The target is the C2 domain of rat extended synaptotagmin-1, and the binder is a nanobody; residues are numbered sequentially along each chain.

Target sequence: PLGQVKLTVWYHSDEQKLISIIHSCRALRQNGRDLPDPYVSVLLLPDKNRGTKRKTSQKKRTLNPEFNERFEWDLPLDGTLRRKLDVSVKSNSSFMSRERELLGKVQLDLAEIDLSQGAAQWY

Starting nanobody, the first template: EVQLVESGGGLVQAGGFLRLSCELRGSTFDNKAMAWFRQAPGKEREFVAGMNLLPLYEEFVKGRFTISRDNAKSTVYLQMSSLKPEDTAIYFCARRSSGGLSIRNLDNYYWGRGTQVTVSS

Structure prediction before any mutation:
Amino acid sequence: PLGQVKLTVWYHSDEQKLISIIHSCRALRQNGRDLPDPYVSVLLLPDKNRGTKRKTSQKKRTLNPEFNERFEWDLPLDGTLRRKLDVSVKSNSSFMSRERELLGKVQLDLAEIDLSQGAAQWY
Amino acid sequence: EVQLVESGGGLVQAGGFLRLSCELRGSTFDNKAMAWFRQAPGKEREFVAGMNLLPLYEEFVKGRFTISRDNAKSTVYLQMSSLKPEDTAIYFCARRSSGGLSIRNLDNYYWGRGTQVTVSS
């Protein structure tokens, strides 16, 4: 099984922003002998304008990276509730200059998330 | 056994103020979500404001209403200002029986009986 990612997601009504913090991952899968260099990519789906993608910094040689990086999207609440937050954990492949290895993925239906809680949860 | 008791509704002129209160009885006032919904005649019940740890407001609120809670009194409030005739509705207090706040899925809420708010022009 793939590892887990710890994140928060909430909606800030006064600023009309969806906010997420990507905290950390744990127990990521190691393929082969080398530890991966993971980072997390997030975007809102559908992403027709390709303007929603965000990425954490890359952490080197770890299965338990810690990021604590905040991302924001300007959009109204109604639009937020019609989207999913797509969270992918990836690593660059050292033997293929353009290929990135997917270590895990989760999609969060924002209509099913309590956007008023703001607490970190593992997914 | 869970009971939600709303108060504070009434008749007010446009531009006026009201404070709605909702007291929870028959359960502990824990970290479960509390919300206000409203229903005008001929319309479906719609989310107004809700709160778990942070406040969340529907778009039409636009800074006119403030949700807050007083844990010592097991009470959630909706402070309403700059009221408009289109705010006329029955306002319902709601508490999620399990899980967190849900804006579009109205299942798993305990509902109060509602309090009428009428805003005259």
């Amino acid at each position: 099984p793939l590892g887990q990612v710890k994140l928060t997601v909430w909606y800030h009504s006064d600023e009309q922003k969806l906010i997420s913090i990507i905290h950390s991952c744990r127990a990521l899968r190691q393929n082969g002998r080398d530890l991966p260099d993971p980072y997390v990519s997030v975007l809102l789906l559908p992403d027709k304008n390709r303007g929603t993608k965000r990425k954490t910094s890359q952490k080197k040689r770890t299965l338990n990276p810690e990021f604590n990086e905040r991302f924001e999207w300007d959009l109204p609440l109604d639009g937020t509730l019609r989207r999913k937050l797509d969270v992918s954990v990836k690593s660059n492949s050292s033997f293929m200059s353009r290929e990135r290895e997917l270590l895990g993925k989760v999609q969060l239906d924002l209509a099913e998330i309590d956007l008023s809680q703001g607490a970190a949860q593992w997914y | 056994e869970v009971q939600l008791v709303e108060s504070g509704g009434g008749l007010v002129q446009a531009g006026g103020f009201l404070r709605l209160s909702c007291e929870l009885r028959g359960s502990t006032f824990d970290n479960k979500a509390m919300a206000w919904f409203r229903q005008a005649p001929g319309k479906e019940r719609e989310f107004v404001a809700g709160m778990n740890l942070l406040p969340l407001y529907e778009e039409f609120v636009k800074g006119r209403f403030t949700i807050s809670r007083d844990n010592a009194k097991s009470t959630v409030y909706l402070q309403m200002s700059s009221l408009k005739p289109e705010d006329t509705a029955i306002y319902f207090c709601a508490r999620r029986s399990s899980g967190g706040l849900s804006i579009r899925n109205l299942d798993n809420y305990y509902w109060g009986r509602g309090t009428q708010v009428t805003v005259s022009s």

No binding measurement enters this account: the structures and the outcomes alike were computed.

## Mutant 1: L53F and L101A

L53F (CDR2) and L101A (CDR3) were tried together; binding to the target dropped sharply, per the model. In the template, Leu53 shared a backbone-to-backbone hydrogen bond with the target's Ser116 and lay against its Gln117. Leu101 made a backbone hydrogen bond to the target's Asp114 and rested on the same residue. The mutant could not be placed with confidence, so its own contacts are unknown. One plausible factor is that alanine is too small to replace leucine's contact with Asp114. The template was unchanged.

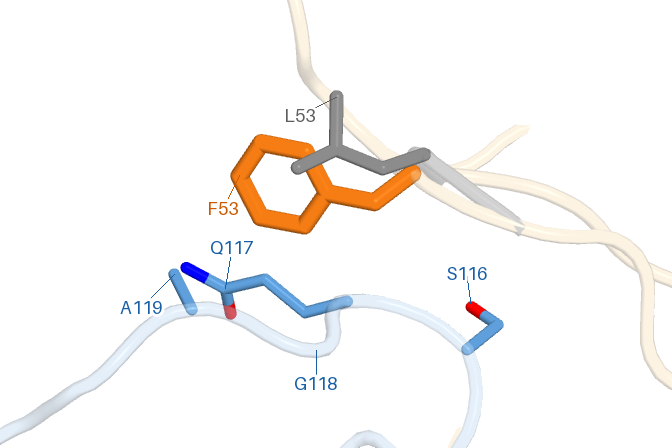
Close-up of L53F, laid onto the template's pose, with the old side chain in gray, the new one in orange and target residues Ser116, Gln117, Gly118 and Ala119 in blue. Only one of the repeated predictions is pictured each time, with dashes for its possible hydrogen bonds; the discussion ignores those that don't recur across predictions.

## Mutant 2: L56M and L101K

For the mutant combining L56M and L101K, binding was expected to be much weaker than the template's. Leu56, in CDR2, had packed against the target's Tyr11 and Leu77, while Leu101 had held Asp114 as before. The model gave no reliable placement for the new side chains. The old contacts do not explain the result well: methionine is also hydrophobic, and a lysine near Asp114 might have been thought favorable on charge. The template stayed as it was.

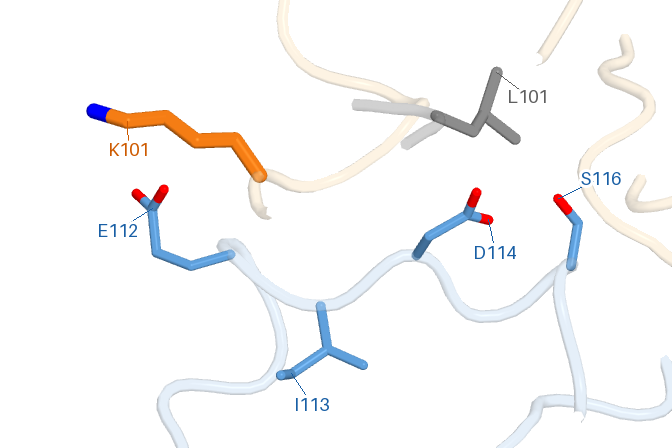
Close-up of L101K, laid onto the template's pose, with target residues Glu112, Ile113, Asp114 and Ser116.

## Mutant 3: A33R and L53S

The pair A33R and L53S appeared detrimental to binding in the prediction, though less severely than the changes before it. Ala33, in CDR1, had no steady contact with the target, so only Leu53 had a known role, through Ser116 and Gln117. Serine offers much less surface than leucine to lay against Gln117, which may have contributed, but the large, charged arginine arrived at the same time and the two effects cannot be separated. Neither mutation was carried forward.

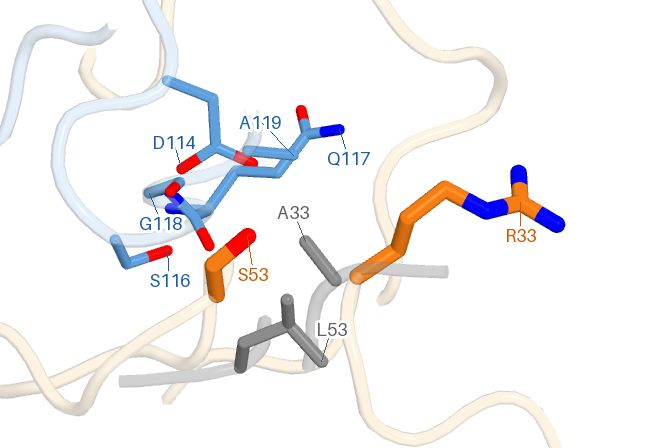
Close-up of L53S and A33R, laid onto the template's pose, with target residues Asp114, Ser116, Gln117, Gly118 and Ala119.

## Mutant 4: Y57F, G100Y and I103M

Taken as a set, Y57F, G100Y and I103M may well bind the target far less tightly than the template, according to the model. Tyr57 (CDR2) had touched the target's Ser13 and bonded to it through its backbone. In CDR3, Gly100 had only grazed Asp114, and Ile103 had packed on Leu77 and Leu81. No trustworthy pose emerged. The most drastic change was at position 100, where a glycine with no side chain gave way to a bulky tyrosine; crowding there is a possible cause. The template was kept.

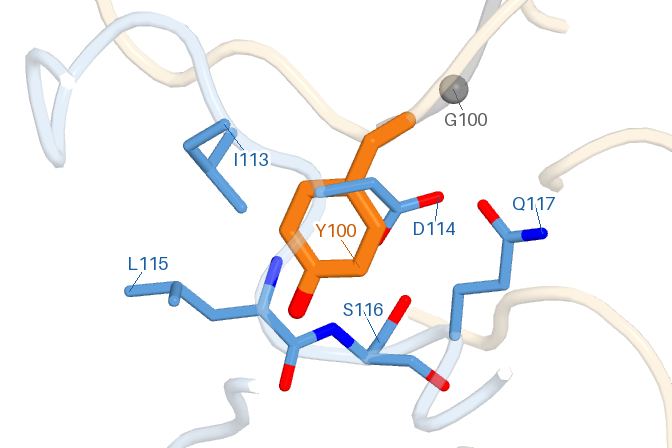
Close-up of G100Y, laid onto the template's pose, with target residues Ile113, Asp114, Leu115, Ser116 and Gln117.

## Mutant 5: L53V and G100L

L53V and G100L were tried next; binding to the target fell steeply, per the model. Valine replaced the leucine that had rested on the target's Gln117, and leucine replaced the glycine beside Asp114. The modelled complex was too uncertain to show what either new residue touched. As valine is a modest change from leucine, the side chain added at position 100 may have mattered more, but this pair cannot settle it. The template carried on unaltered.

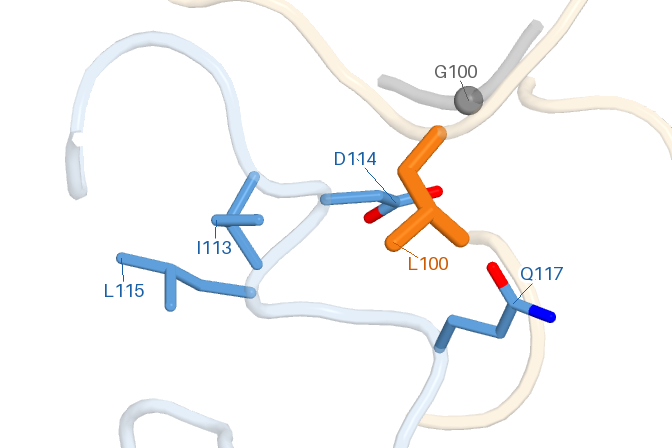
Close-up of G100L, laid onto the template's pose, with target residues Ile113, Asp114, Leu115 and Gln117.

## Mutant 6: L56Q and E59L

For the L56Q and E59L mutant, binding was expected to be much weaker than the template's. Both positions lie in CDR2. Leu56 had packed on the target's Tyr11 and Leu77. The side chain of Glu59 had hydrogen-bonded to Gln16 and to the backbone of Leu77, while also touching Pro76. The contacts of the replacements could not be read with confidence. Leucine at 59 cannot form the side-chain hydrogen bonds that glutamate made, which probably cost something. The template remained in place.

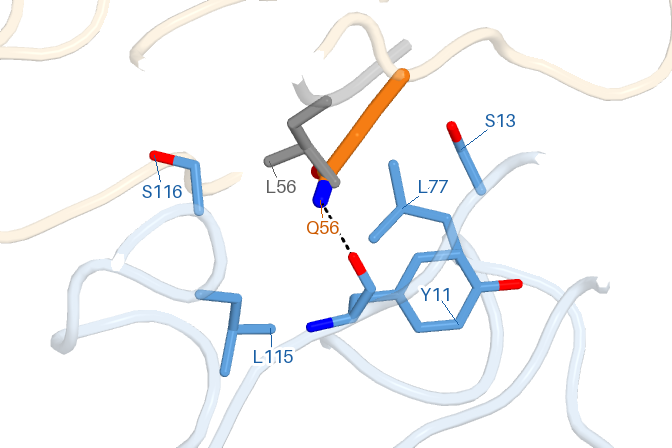
Close-up of L56Q, with target residues Tyr11, Ser13, Leu77, Leu115 and Ser116.

## Mutant 7: N52S, L53Y and L54I

The combination of N52S, L53Y and L54I, three neighbors in CDR2, appeared beneficial to binding in the prediction. Asn52 had hydrogen-bonded to Asp114 through its side chain and to Ser116 through its backbone; Ser52 kept both and added a side-chain bond to Ser116. Tyr53 retained leucine's contacts with Ser116 and Gln117, and Ile54 retained those of Leu54 with Trp10 and Ser116. The extra polar contact of Ser52 may have helped, though the three mutations were never separated. All three entered the template.

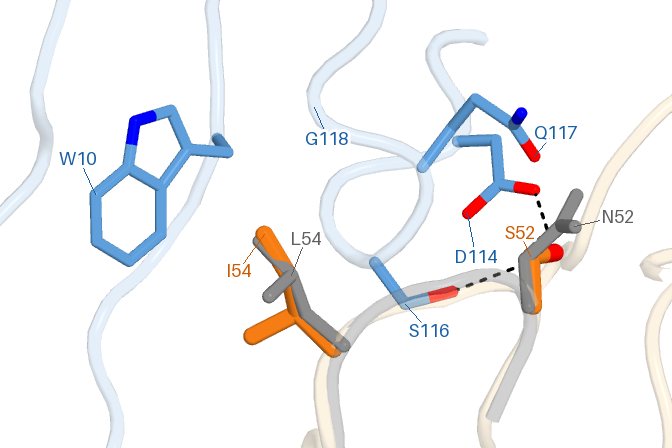
Close-up of N52S and L54I, with target residues Trp10, Asp114, Ser116, Gln117 and Gly118.

## Mutant 8: L56Y and L101D

Taken together, L56Y and L101D may well bind the target far less tightly than the new template, according to the model. Leu56 still lay on Tyr11 and Leu77, and Leu101 still made its backbone hydrogen bond to Asp114. No dependable pose was obtained for the mutant. An aspartate at 101 would probably sit close to the target's own negatively charged Asp114, an unfavorable pairing, although lysine had fared no better there. The template was not altered.

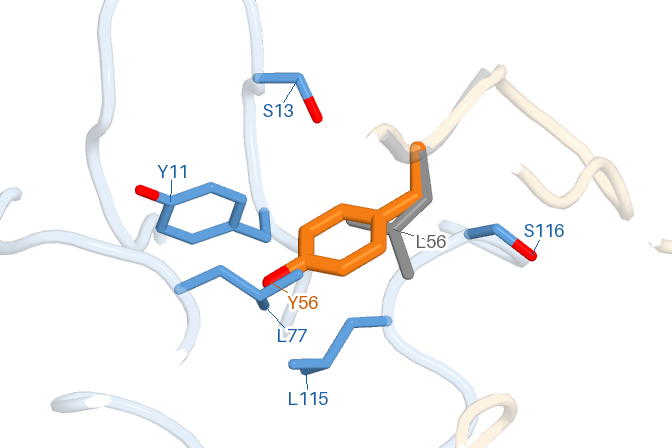
Close-up of L56Y, laid onto the template's pose, with target residues Tyr11, Ser13, Leu77, Leu115 and Ser116.

## Mutant 9: L56N and G100V

L56N and G100V were tried as a pair; binding to the target dropped markedly, per the model. Position 56 had provided a hydrophobic contact with Tyr11 and Leu77, and position 100 a slight one with Asp114. The model was unsure how the altered nanobody would sit. Asparagine is polar and poorly suited to replace leucine against a hydrophobic surface, a likely contributor alongside the side chain added at glycine 100. The template persisted.

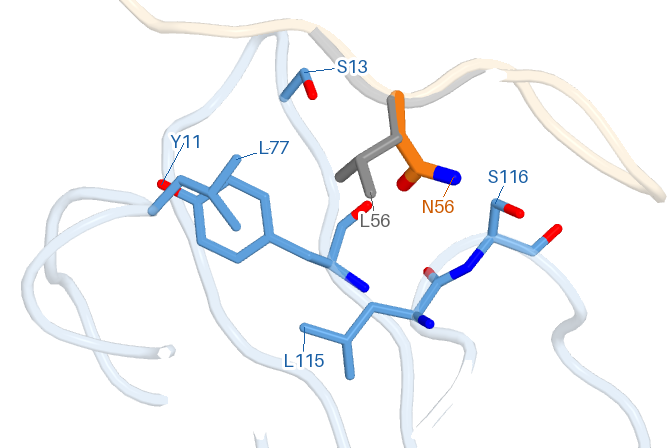
Close-up of L56N, laid onto the template's pose, with target residues Tyr11, Ser13, Leu77, Leu115 and Ser116.

## Mutant 10: L56P, G100I and R104Y

For the mutant with L56P, G100I and R104Y, binding was expected to be much weaker than the template's. Besides the roles of Leu56 and Gly100 already described, Arg104 in CDR3 had formed a salt bridge with the target's Asp78 and packed on Leu81. The new arrangement was not resolved with confidence. Tyrosine carries no positive charge to pair with Asp78, so loss of the salt bridge is a reasonable partial explanation. None of the three was retained.

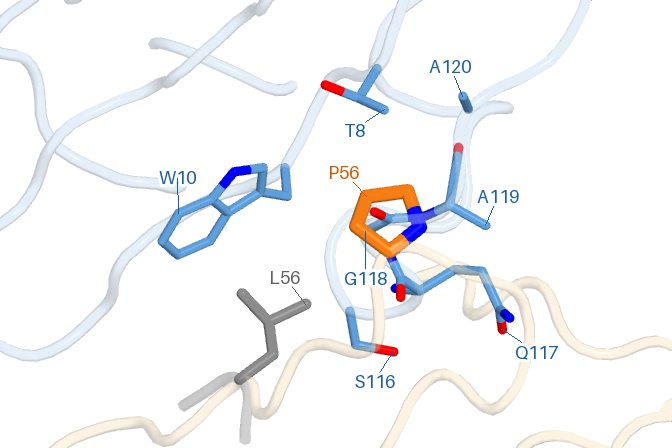
Close-up of L56P, laid onto the template's pose, with target residues Thr8, Trp10, Ser116, Gln117, Gly118, Ala119 and Ala120.

## Mutant 11: Y53M, G100S and S102D

The set Y53M, G100S and S102D appeared strongly detrimental to binding in the prediction. Tyr53 had bonded to Ser116 through its backbone and covered Gln117; Gly100 had brushed Asp114; Ser102, also in CDR3, had no steady partner on the target. The mutant's contacts could not be assigned. Nothing in the earlier contacts singles out a cause, although serine is small, so bulk alone is an unlikely account of the trouble at position 100. The template was left intact.

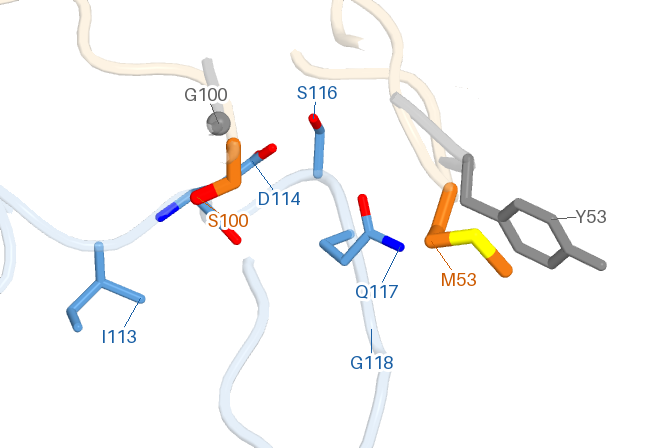
Close-up of Y53M and G100S, laid onto the template's pose, with target residues Ile113, Asp114, Ser116, Gln117 and Gly118.

## Mutant 12: S52N, L56M and Y57R

Taken as a group, S52N, L56M and Y57R may well bind the target far less tightly than the template, according to the model. S52N restored the starting residue, which had bonded to Asp114 and Ser116 in its own right, so it seems unlikely to account for so large a loss. L56M altered the contact with Tyr11 and Leu77, and Y57R placed a positive charge where tyrosine had met Ser13. With no clear pose, the contacts do not divide the blame. The template stood.

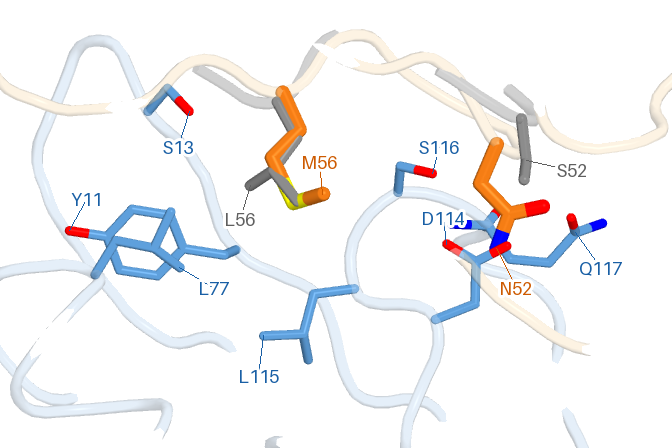
Close-up of L56M and S52N, laid onto the template's pose, with target residues Tyr11, Ser13, Leu77, Asp114, Leu115, Ser116 and Gln117.

## Mutant 13: Y53D and I54M

Y53D and I54M were tried together; binding to the target rose, per the model. Asp53 kept the backbone bond with Ser116 and the contact with Gln117, and its side chain gained a hydrogen bond to the backbone of Gly118. Met54 preserved the contacts with Trp10 and Ser116. Elsewhere, Leu56 now reached the target's Leu115. The added hydrogen bond from a short, polar side chain offers a likely reason, though Met54 may have contributed. Both mutations joined the template.

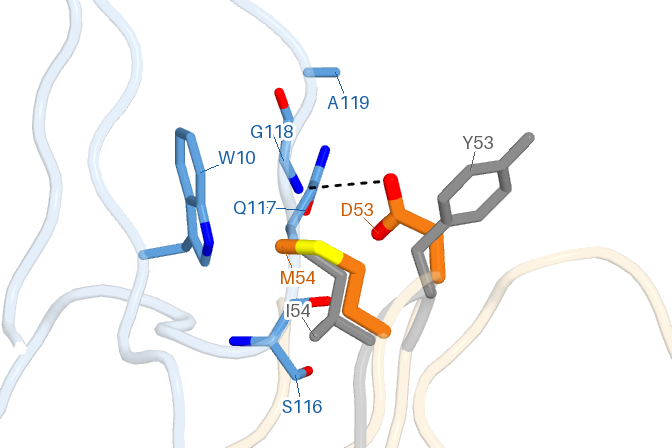
Close-up of I54M and Y53D, with target residues Trp10, Ser116, Gln117, Gly118 and Ala119.

## Mutant 14: D53E and L56F

For the D53E and L56F mutant, binding was expected to be much weaker than the template's. Asp53 had been bonded to Gly118, and Leu56 had packed on Tyr11 and Leu115. The model offered no secure view of the replacements. Glutamate has the same charge as aspartate but is longer, and phenylalanine is hydrophobic but larger than leucine, so a poorer fit in size may be involved at either site. The template was retained.

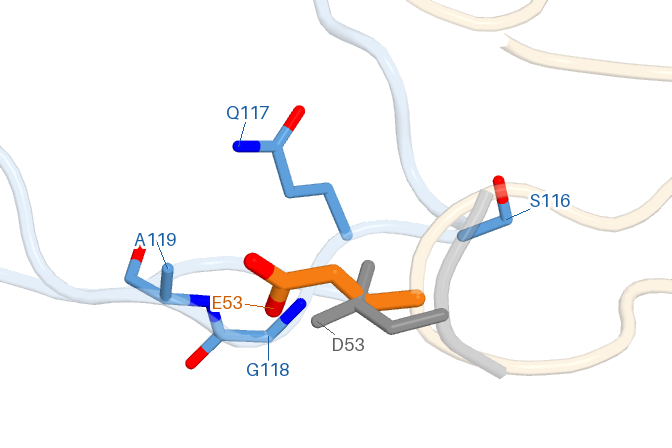
Close-up of D53E, laid onto the template's pose, with target residues Ser116, Gln117, Gly118 and Ala119.

## Mutant 15: G50N, L56H and R104F

The trio G50N, L56H and R104F appeared severely detrimental to binding in the prediction. Gly50, in CDR2, had no steady contact with the target, whereas Leu56 had packed on Tyr11 and Leu115, and Arg104 had paired with Asp78 and covered Leu81. The pose was again too doubtful to interpret. Phenylalanine could still offer a hydrophobic surface but not a charge for Asp78, which probably accounts for part of the loss. The template did not change.

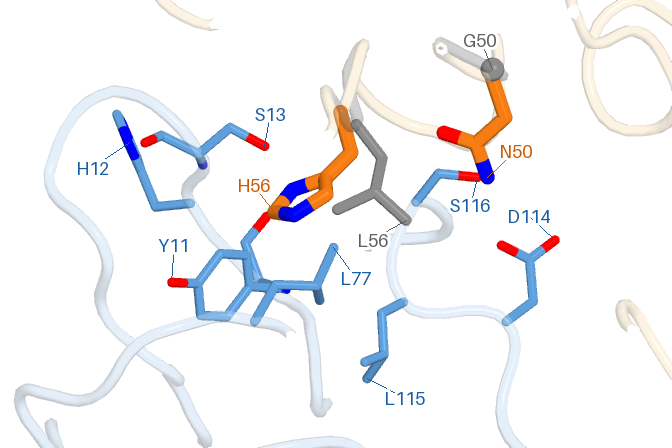
Close-up of L56H and G50N, laid onto the template's pose, with target residues Tyr11, His12, Ser13, Leu77, Asp114, Leu115 and Ser116.

## Mutant 16: L56I, G100M and R104E

Taken in combination, L56I, G100M and R104E may well bind the target far less tightly than the template, according to the model. Here the nanobody was modelled in a different pose. Ile56 packed on the target's Ile21 and His23, Met100 only skimmed Asn68, and Glu104 formed a salt bridge with Lys6 and touched Trp122. In the old pose, Glu104 would have faced the like charge of Asp78, which may have favored the shift. The template was preserved.

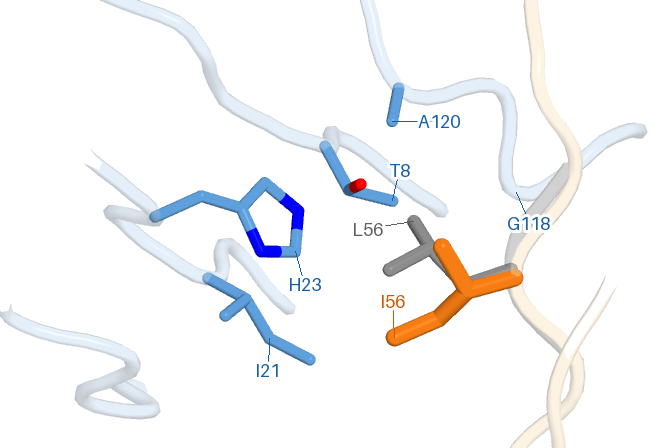
Close-up of L56I, with the old binder laid onto the new pose and target residues Thr8, Ile21, His23, Gly118 and Ala120.

## What this target wants from a binder

The best design overall was mutant 13, which differs from the starting nanobody by N52S, L53D and L54M. It was predicted to bind much more strongly than the start, with moderate confidence in its modelled interface.

Best design: EVQLVESGGGLVQAGGFLRLSCELRGSTFDNKAMAWFRQAPGKEREFVAGMSDMPLYEEFVKGRFTISRDNAKSTVYLQMSSLKPEDTAIYFCARRSSGGLSIRNLDNYYWGRGTQVTVSS

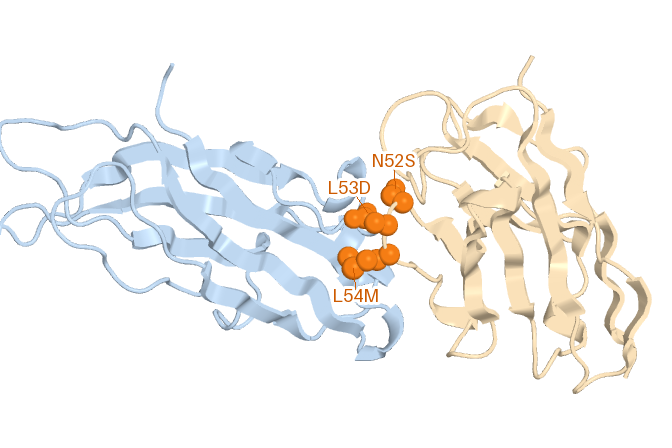
The whole final complex, with the target in pale blue, the binder in pale orange and the side chains that differ from the start as orange spheres.

The predictions favor a CDR2 that meets the target's loop from Asp114 to Gly118 with small, polar side chains: serine at 52 and aspartate at 53. Position 53 also accepted leucine and tyrosine, but mutants with phenylalanine, valine, serine, methionine or glutamate there did worse, always alongside another mutation. Position 54, against Trp10, accepted leucine, isoleucine and methionine, so a hydrophobic side chain seems to be enough.

Leucine at 56 is best left alone. Polar, aromatic and even closely similar hydrophobic replacements all accompanied large predicted losses, which suggests a demand for leucine's particular shape, though none was tested singly. With the same reservation, the predictions favor glutamate at 59 for its hydrogen bonds around Leu77, leucine at 101 beside Asp114, and arginine at 104 to pair with Asp78; a neutral or negative residue at 104 is best avoided. Glycine at 100 should stay, since every side chain tried there, small or large, came with a large loss. Tyr57 and Ile103 are sensibly kept, but the evidence for them is thinner.